# Designing an antibody against an S24 family peptidase

The target is an S24 family peptidase from a Gammaproteobacteria bacterium.

Target sequence: MDGCANNEPYALQVTDSSMEPEFPKGCVIISEPNGVLENGCYVIGSDGGELVFRQLLIDDRGWRLHALQGDHADIPIDGPEAIRGRVVQRAGKSRKDRKAYL

Starting antibody Fv, with heavy (H:) and light (L:) chains each numbered sequentially: VH: EVQLVQSGAEVKKPGASVKVSCKASGYTFTDYYISWVRQAPGQRLEWMGYINPKSGETKYNEKFTGRVTITRDTSASTAYMELSSLRSEDTAVYYCARPGRGGGTELSHYFAYWGQGTLVTVSS VL: DIQMTQSPSSLSASVGDRVTITCRASQDVLDLLNWYQQKPGKAPKLLLYYASYLRSGVPSRFSGSGSGTDYTLTISSLQPEDFATYFCQQSFEFPLTFGGGTKVEIK

Predicted complex (target, then binder):
């Protein structure tokens, strides 16, 4: 039974600039698979089977995945099923670079 | 319950090879990497390498390059580590360990589950 | 390879003491630092991962802190079952590397 393991937080390294300046390329983020989803939180989502790191926007138009850099189109999604986890921490080289997202 | 059960202790002579097995149960074998880690008497733990049981892909610590081979049999939910050209300094307890499941990178190598260990003694 | 240096290598303490163990990495490991407890003849047990995440079932007297290159394991009130060797391990880059350990002995 994989129930206990399915809730484990997991770390990812940010590989591009799409979420700068808040998430610089090369930083490490920690995601919780069952984290609470709300407008403006940061998430790991699925787009066409590929993982993407974006800001979740939820409003009257629905749910969409938003890059902080303006040169990326929003990705509309049907709801929470496309979300693989909520980003809860950014790690950096010093304590002041570490940030929690709760 | 997740369990990793290893094969029994072995005594080998220098120049021989040893193959240690690690049978997994209580989870989907192909969903998690398996690492091998050894501990010589009074020494720190040394990571030897891993296998991705789904693909069979491996990564090895360069300290063991050419001497270690990690394999798996998915139908038996079992991983194997073979160490060749044994030397007396290879006397150690060898562990298999299962890291946490990563969401998209190899950054989840904290070892939540460990086998009981297999003592390999190399003496002439 | 990332070298992991623990201090102290051993310490003596009494039940109820606060115990602090440090781990220094030779380069930033970006919170990808894990802590284990090992008793003689036994496999290691994971206590904490990602610097400060407590594994389910581990008592709350164990905590982790630090960032960058410097990390700390704290036991707030030492219990009889806590006499063991503790070691850190980085999971930021391969090869994965472990600290030399800190043996906590009864005073």
């Amino acid at each position: 039974m994989d129930g206990c393991a399915n809730n484990e937080p997991y770390a990812l390294q940010v590989t591009d600039s799409s979420m700068e300046p808040e998430f610089p390329k090369g930083c490490v983020i920690i995601s919780e698979p069952n984290g609470v989803l709300e407008n403006g939180c940061y998430v790991i989502g699925s787009d066409g089977g590929e993982l993407v790191f974006r800001q979740l926007l939820i409003d009257d138009r629905g749910w969409r995945l938003h890059a902080l850099q303006g040169d990326h189109a929003d990705i509309p999604i049907d709801g929470p099923e496309a979300i693989r986890g909520r980003v809860v921490q950014r790690a950096g080289k010093s304590r002041k670079d570490r940030k929690a997202y709760l | 319950e997740v369990q990793l059960v290893q094969s029994g202790a072995e005594v080998k002579k220098p120049g021989a090879s040893v193959k240690v097995s690690c049978k997994a149960s209580g989870y989907t074998f192909t969903d998690y990497y398996i690492s091998w880690v050894r501990q010589a008497p009074g020494q720190r733990l040394e990571w030897m390498g891993y296998i991705n049981p789904k693909s069979g892909e491996t990564k090895y610590n360069e300290k063991f390059t050419g001497r270690v081979t990690i394999t798996r049999d998915t139908s038996a939910s079992t991983a194997y580590m073979e160490l060749s050209s044994l030397r007396s300094e290879d006397t150690a307890v060898y562990y298999c360990a299962r890291p946490g499941r990563g969401g998209g990178t190899e950054l989840s190598h904290y070892f939540a589950y460990w086998g009981q260990g297999t003592l390999v003694t190399v003496s002439s | 390879d990332i070298q992991m240096t623990q201090s102290p290598s051993s310490l003596s303490a009494s039940v109820g003491d606060r115990v602090t163990i440090t781990c220094r990495a030779s380069q930033d490991v970006l919170d990808l630092l894990n802590w284990y407890q090992q008793k003689p003849g036994k496999a290691p047990k994971l206590l904490l991962y990602y610097a400060s995440y407590l594994r389910s079932g581990v008592p709350s007297r164990f905590s982790g802190s630090g960032s960058g290159t410097d990390y700390t394991l704290t036991i707030s009130s030492l219990q009889p079952e806590d006499f063991a060797t503790y070691f850190c391990q980085q999971s930021f880059e391969f090869p994965l590397t472990f600290g030399g350990g800190t043996k906590v002995e009864i005073k």

All structures and binding effects here are model predictions, untested by experiment.

## The CDR-H3 and CDR-L1 loops

Problem 1. L:D31 hydrogen-bonds to target Q89, touches A91 and forms a salt bridge with R98 (unprefixed residues are always the target's). H:G104 has no steady contact. What does H:G104I + L:D31T do?

Solution. The predicted effect is negative. H:I104 reaches L51, but L:T31 merely rests against R98. Losing the charge pair and hydrogen bond probably costs binding, though this step cannot separate the mutations.

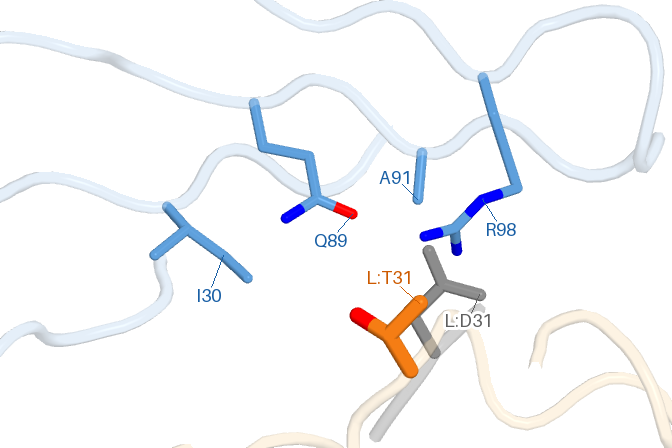
L:D31T beside target I30, Q89, A91 and R98, with the old side chain gray, the new one orange and target residues blue. Dashes in these pictures mark polar contacts in a single prediction; some don't hold up in repeat predictions, and the text doesn't count them.

Problem 2. Neither H:T28 in CDR-H1 nor H:G102 in CDR-H3 steadily touches the target. How does H:T28S + H:G102Y fare?

Solution. It ranks far lower, and the model cannot place the antibody reliably. Tyrosine may crowd the loop, but either mutation could be responsible.

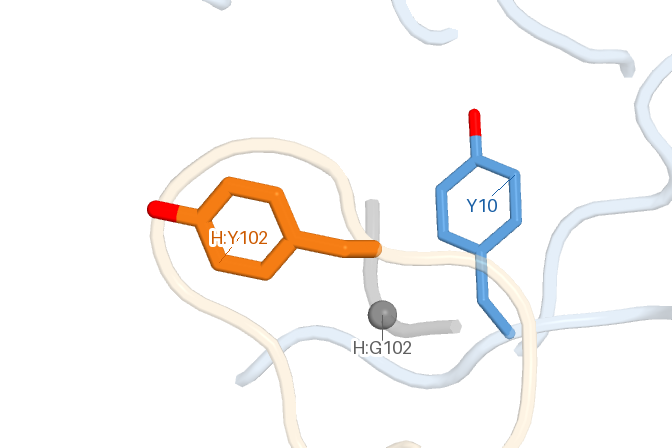
H:G102Y near target Y10.

Problem 3. L:D28 in CDR-L1 lies against K93. What follows from L:D28I?

Solution. The mutation is predicted to be tolerated, with about the same rank, and is not kept. Isoleucine still touches K93, suggesting that this contact needs no negative charge.

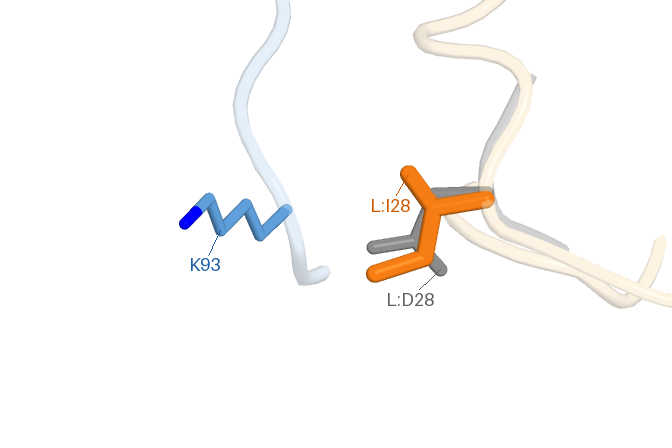
L:D28I beside target K93.

Problem 4. H:G100 grazes E8, while L:L30 sits against V28, G92 and K93. What about H:G100M + L:L30Y?

Solution. The pair scores above the start and becomes the best design so far. H:M100 leans on E8, L:Y30 keeps leucine's partners, and H:R101 gains a hydrogen bond to the E8 backbone. Larger side chains may fill the interface better, though their separate shares are unknown.

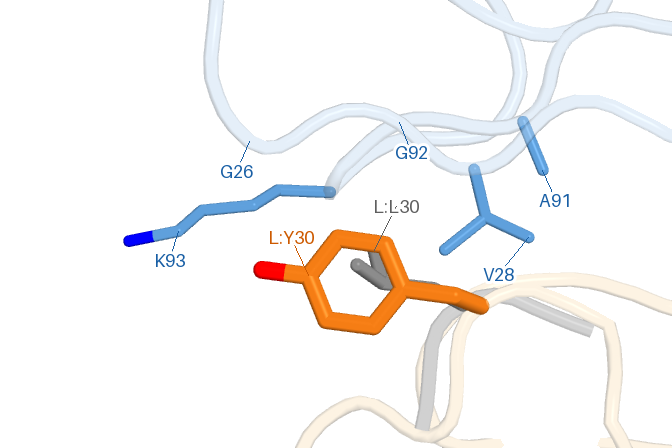
L:L30Y with target G26, V28, A91, G92 and K93.

Problem 5. L:Y30 now covers V28, G92 and K93. How does L:Y30V compare?

Solution. It ranks far below the best design so far and has no trustworthy binding orientation. Valine, short and branched near the backbone, probably cannot span this patch.

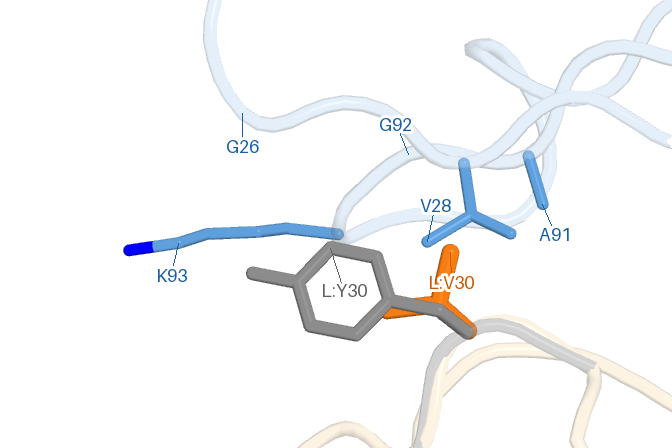
L:Y30V laid onto the earlier design's pose, with target G26, V28, A91, G92 and K93.

Problem 6. In the best design so far, the H:G102 backbone hydrogen-bonds to N6. What does H:G102D do?

Solution. It is predicted to be damaging. Although H:T105 settles against L12, the N6 bond disappears and the aspartate only brushes D2. Repulsion between these acids is a plausible cause.

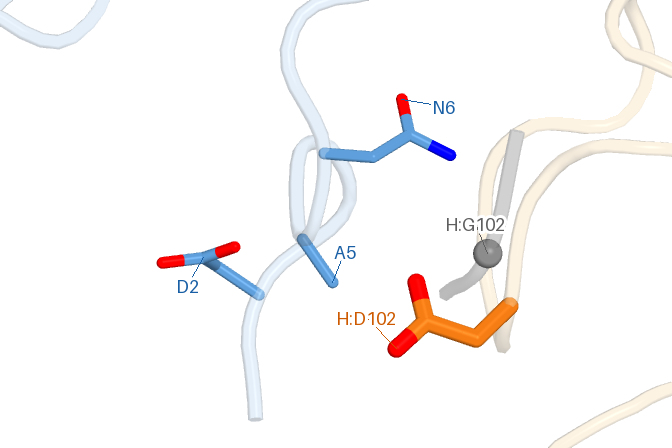
H:G102D near target D2, A5 and N6.

Problem 7. H:G102 bonds to N6, and H:T105 lightly touches A11 and L12. What is the effect of H:G102Q + H:T105N?

Solution. The rank is essentially unchanged, and neither mutation is kept. H:Q102 rests on N6, while H:N105 hydrogen-bonds to the A11 backbone. The new contacts may simply offset the old ones.

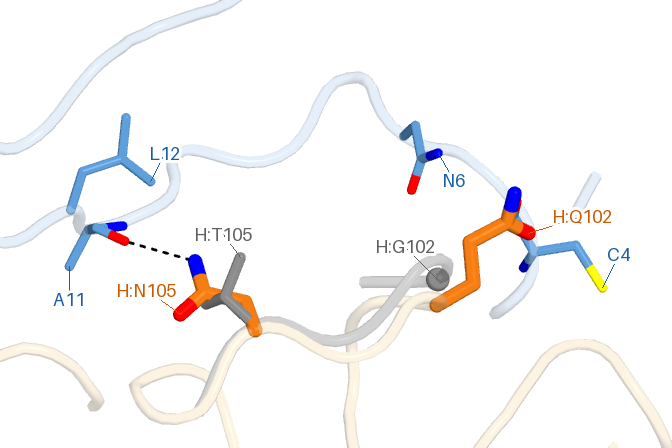
H:G102Q + H:T105N with target C4, N6, A11 and L12.

Problem 8. L:D31 engages Q89, A91 and R98, and its neighbour L:L32 touches V28. What happens with L:D31E + L:L32N?

Solution. The predicted effect is strongly negative, and the complex becomes uncertain. Glutamate keeps the charge but may be too long, while polar asparagine may suit hydrophobic V28 poorly. Either could explain the drop.

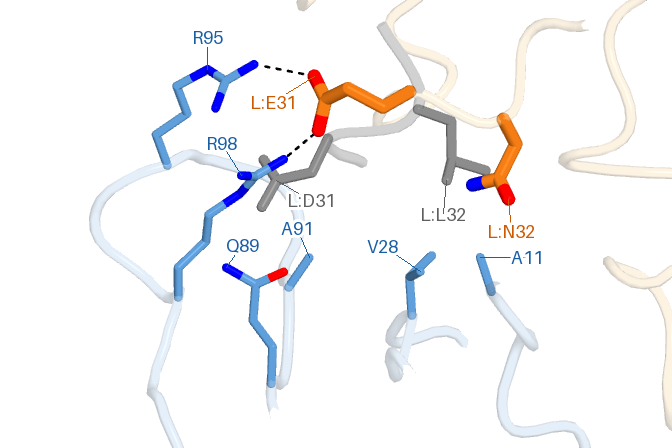
L:D31E + L:L32N with target A11, V28, Q89, A91, R95 and R98.

## The light chain across the target's strands

Problem 9. The framework residue L:Y49 lies against P9. How does L:Y49Q rank?

Solution. It ranks lower. Glutamine only skims E8 and P9. New hydrogen bonds from L:Y50 to the P9 backbone and from L:S67 to the R95 backbone apparently cannot replace an aromatic ring against proline.

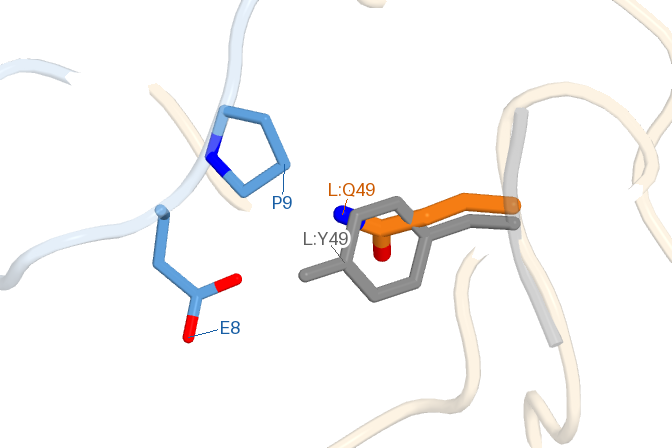
L:Y49Q beside target E8 and P9.

Problem 10. L:Y30 contacts V28, G92 and K93. What does L:Y30I bring?

Solution. It scores far below the best design so far. The antibody shifts, L:I30 touches V28 and A91 instead, and L:D31 loses its bond to Q89. Like valine, isoleucine branches near the backbone, a shape that seems to fit poorly here.

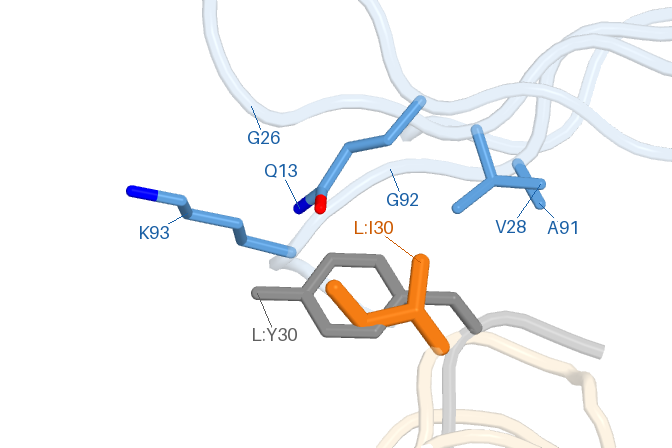
L:Y30I with target Q13, G26, V28, A91, G92 and K93.

Problem 11. L:L32 touches V28. L:Y50 in CDR-L2 covers P9, Y10, A11 and I30, and hydrogen-bonds to the A11 backbone. What about L:L32G + L:Y50S?

Solution. The pair is predicted to be very damaging, leaving no dependable model of the complex. Shrinking both side chains probably strips away much hydrophobic contact, but neither loss is tested alone.

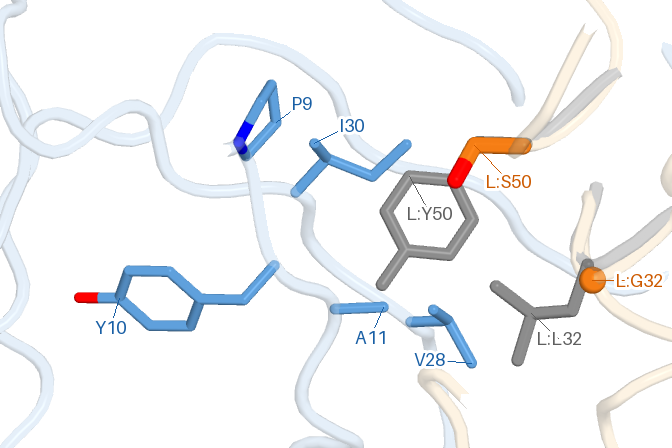
L:L32G + L:Y50S laid onto the earlier design's pose, with target P9, Y10, A11, V28 and I30.

## In and around CDR-L1 and CDR-L3

Problem 12. L:D28 still rests against K93. What does L:D28T do?

Solution. It is predicted to be advantageous and joins the best design so far. Threonine keeps the K93 contact and adds a hydrogen bond to the G92 backbone. Its hydroxyl can donate this bond, which likely explains why it helps where isoleucine does not.

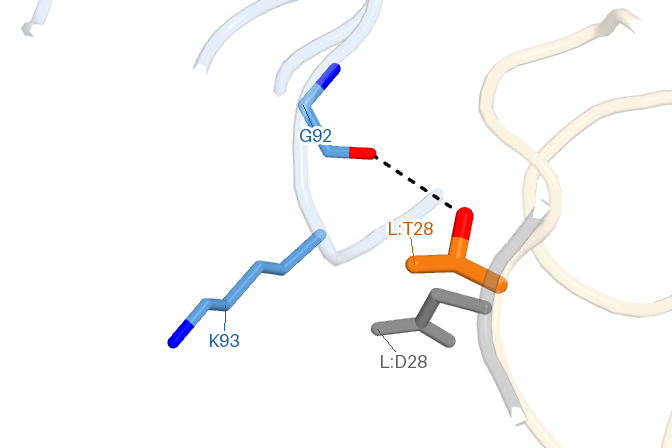
L:D28T beside target G92 and K93.

Problem 13. L:S91 in CDR-L3 makes no lasting contact with the target. What is the effect of L:S91G?

Solution. The design ranks higher, so this mutation is also carried forward. Glycine makes no steady contact either, but H:E106 now meets Y10, and H:L107 gains contact with V28 and a backbone-to-backbone hydrogen bond with A11. Removing the serine side chain may give CDR-H3 room to settle.

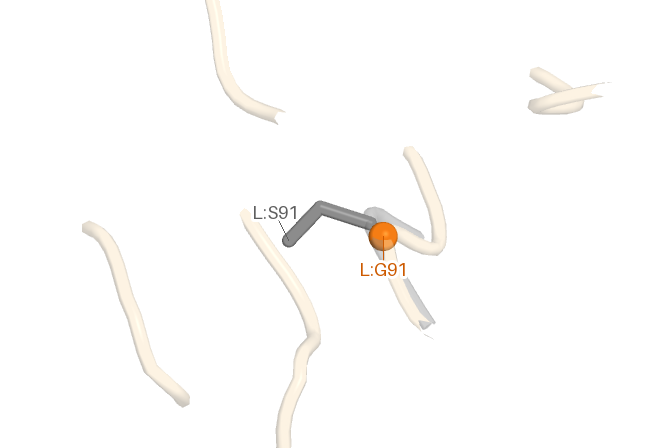
L:S91G, with no target residue close enough to be drawn.

Problem 14. L:Y30 now spans V28, A91, G92 and K93. How does L:Y30L, restoring the starting residue, compare?

Solution. The predicted effect is negative. Leucine keeps V28, A91 and G92 but misses K93, although L:T28 gains a bond to that residue's backbone. Tyrosine's reach probably matters, which supports its contribution in step 4.

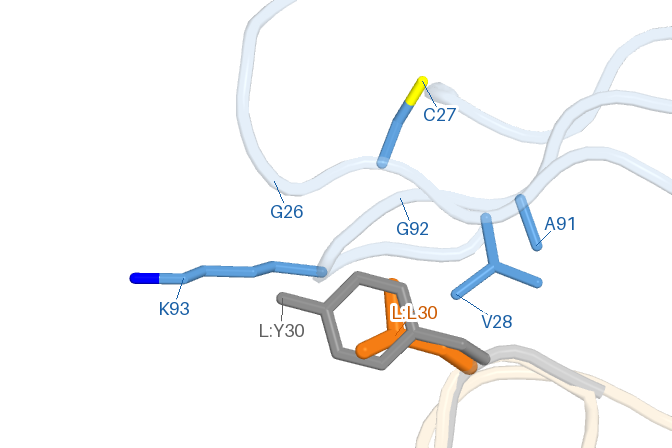
L:Y30L with target G26, C27, V28, A91, G92 and K93.

## CDR-H3 along the strand at target A11

Problem 15. H:E106 touches Y10. H:L107 bonds backbone to backbone with A11 and nestles against A11, L12, Q13 and V28. What follows from H:E106I + H:L107P?

Solution. The pair ranks much lower. H:I106 meets L12 and the L:G66 backbone bonds to R98, but H:P107 has no steady contact. H:R101 also loses its bonds to the N6 and E8 backbones, and L:Y30 loses A91. The loop probably sits differently, through either mutation or both.

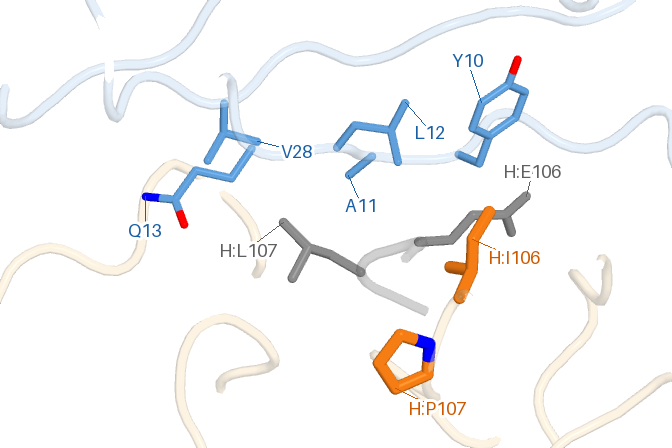
H:E106I + H:L107P with target Y10, A11, L12, Q13 and V28.

Problem 16. With H:L107 bonded to A11 and touching L12, Q13 and V28, what does H:L107P do alone?

Solution. It scores far below the best design so far, so proline alone suffices for a large drop. The position loses its steady contacts, while L:S67 gains one with R95. Proline lacks both a backbone NH and leucine's reach, and either loss could matter.

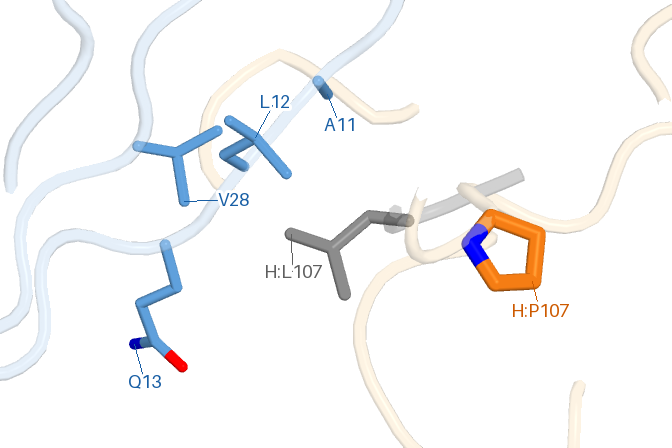
H:L107P with target A11, L12, Q13 and V28.

## What the target wants

The best design overall comes from step 13 and carries H:G100M + L:D28T + L:L30Y + L:S91G. It ranks far above the start, and its predicted interface is confident.

Final sequence: VH: EVQLVQSGAEVKKPGASVKVSCKASGYTFTDYYISWVRQAPGQRLEWMGYINPKSGETKYNEKFTGRVTITRDTSASTAYMELSSLRSEDTAVYYCARPMRGGGTELSHYFAYWGQGTLVTVSS VL: DIQMTQSPSSLSASVGDRVTITCRASQTVYDLLNWYQQKPGKAPKLLLYYASYLRSGVPSRFSGSGSGTDYTLTISSLQPEDFATYFCQQGFEFPLTFGGGTKVEIK

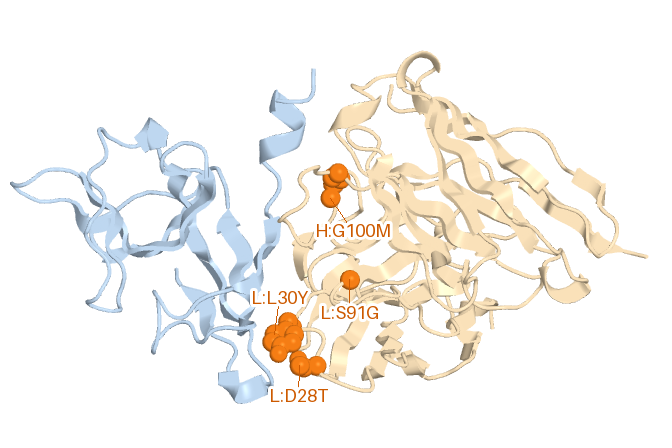
The whole final complex, with the target pale blue, the binder pale orange and side chains that differ from the start as orange spheres.

The predictions favor aromatic and hydrophobic cover from target P9 to Q13 and over V28 and I30. L:Y49 and H:L107 each outrank the substitute tried alone. L:Y50, L:Y53 and L:L32 complete this surface, though their individual value is untested. H:M100 and H:R101 engage E8, and glycine at L:91 seems to help CDR-H3 reach the A11 backbone.

Around target G92 and K93, the predictions favor tyrosine at L:30 and a small hydrogen-bond donor, threonine, at L:28. Aspartate at L:31 appears suited to Q89 and R98, although it is only ever replaced alongside another mutation.

They disfavor smaller aliphatic residues at L:30, especially valine and isoleucine, as well as glutamine at L:49, proline at H:107 and aspartate at H:102, near the target's acidic D2.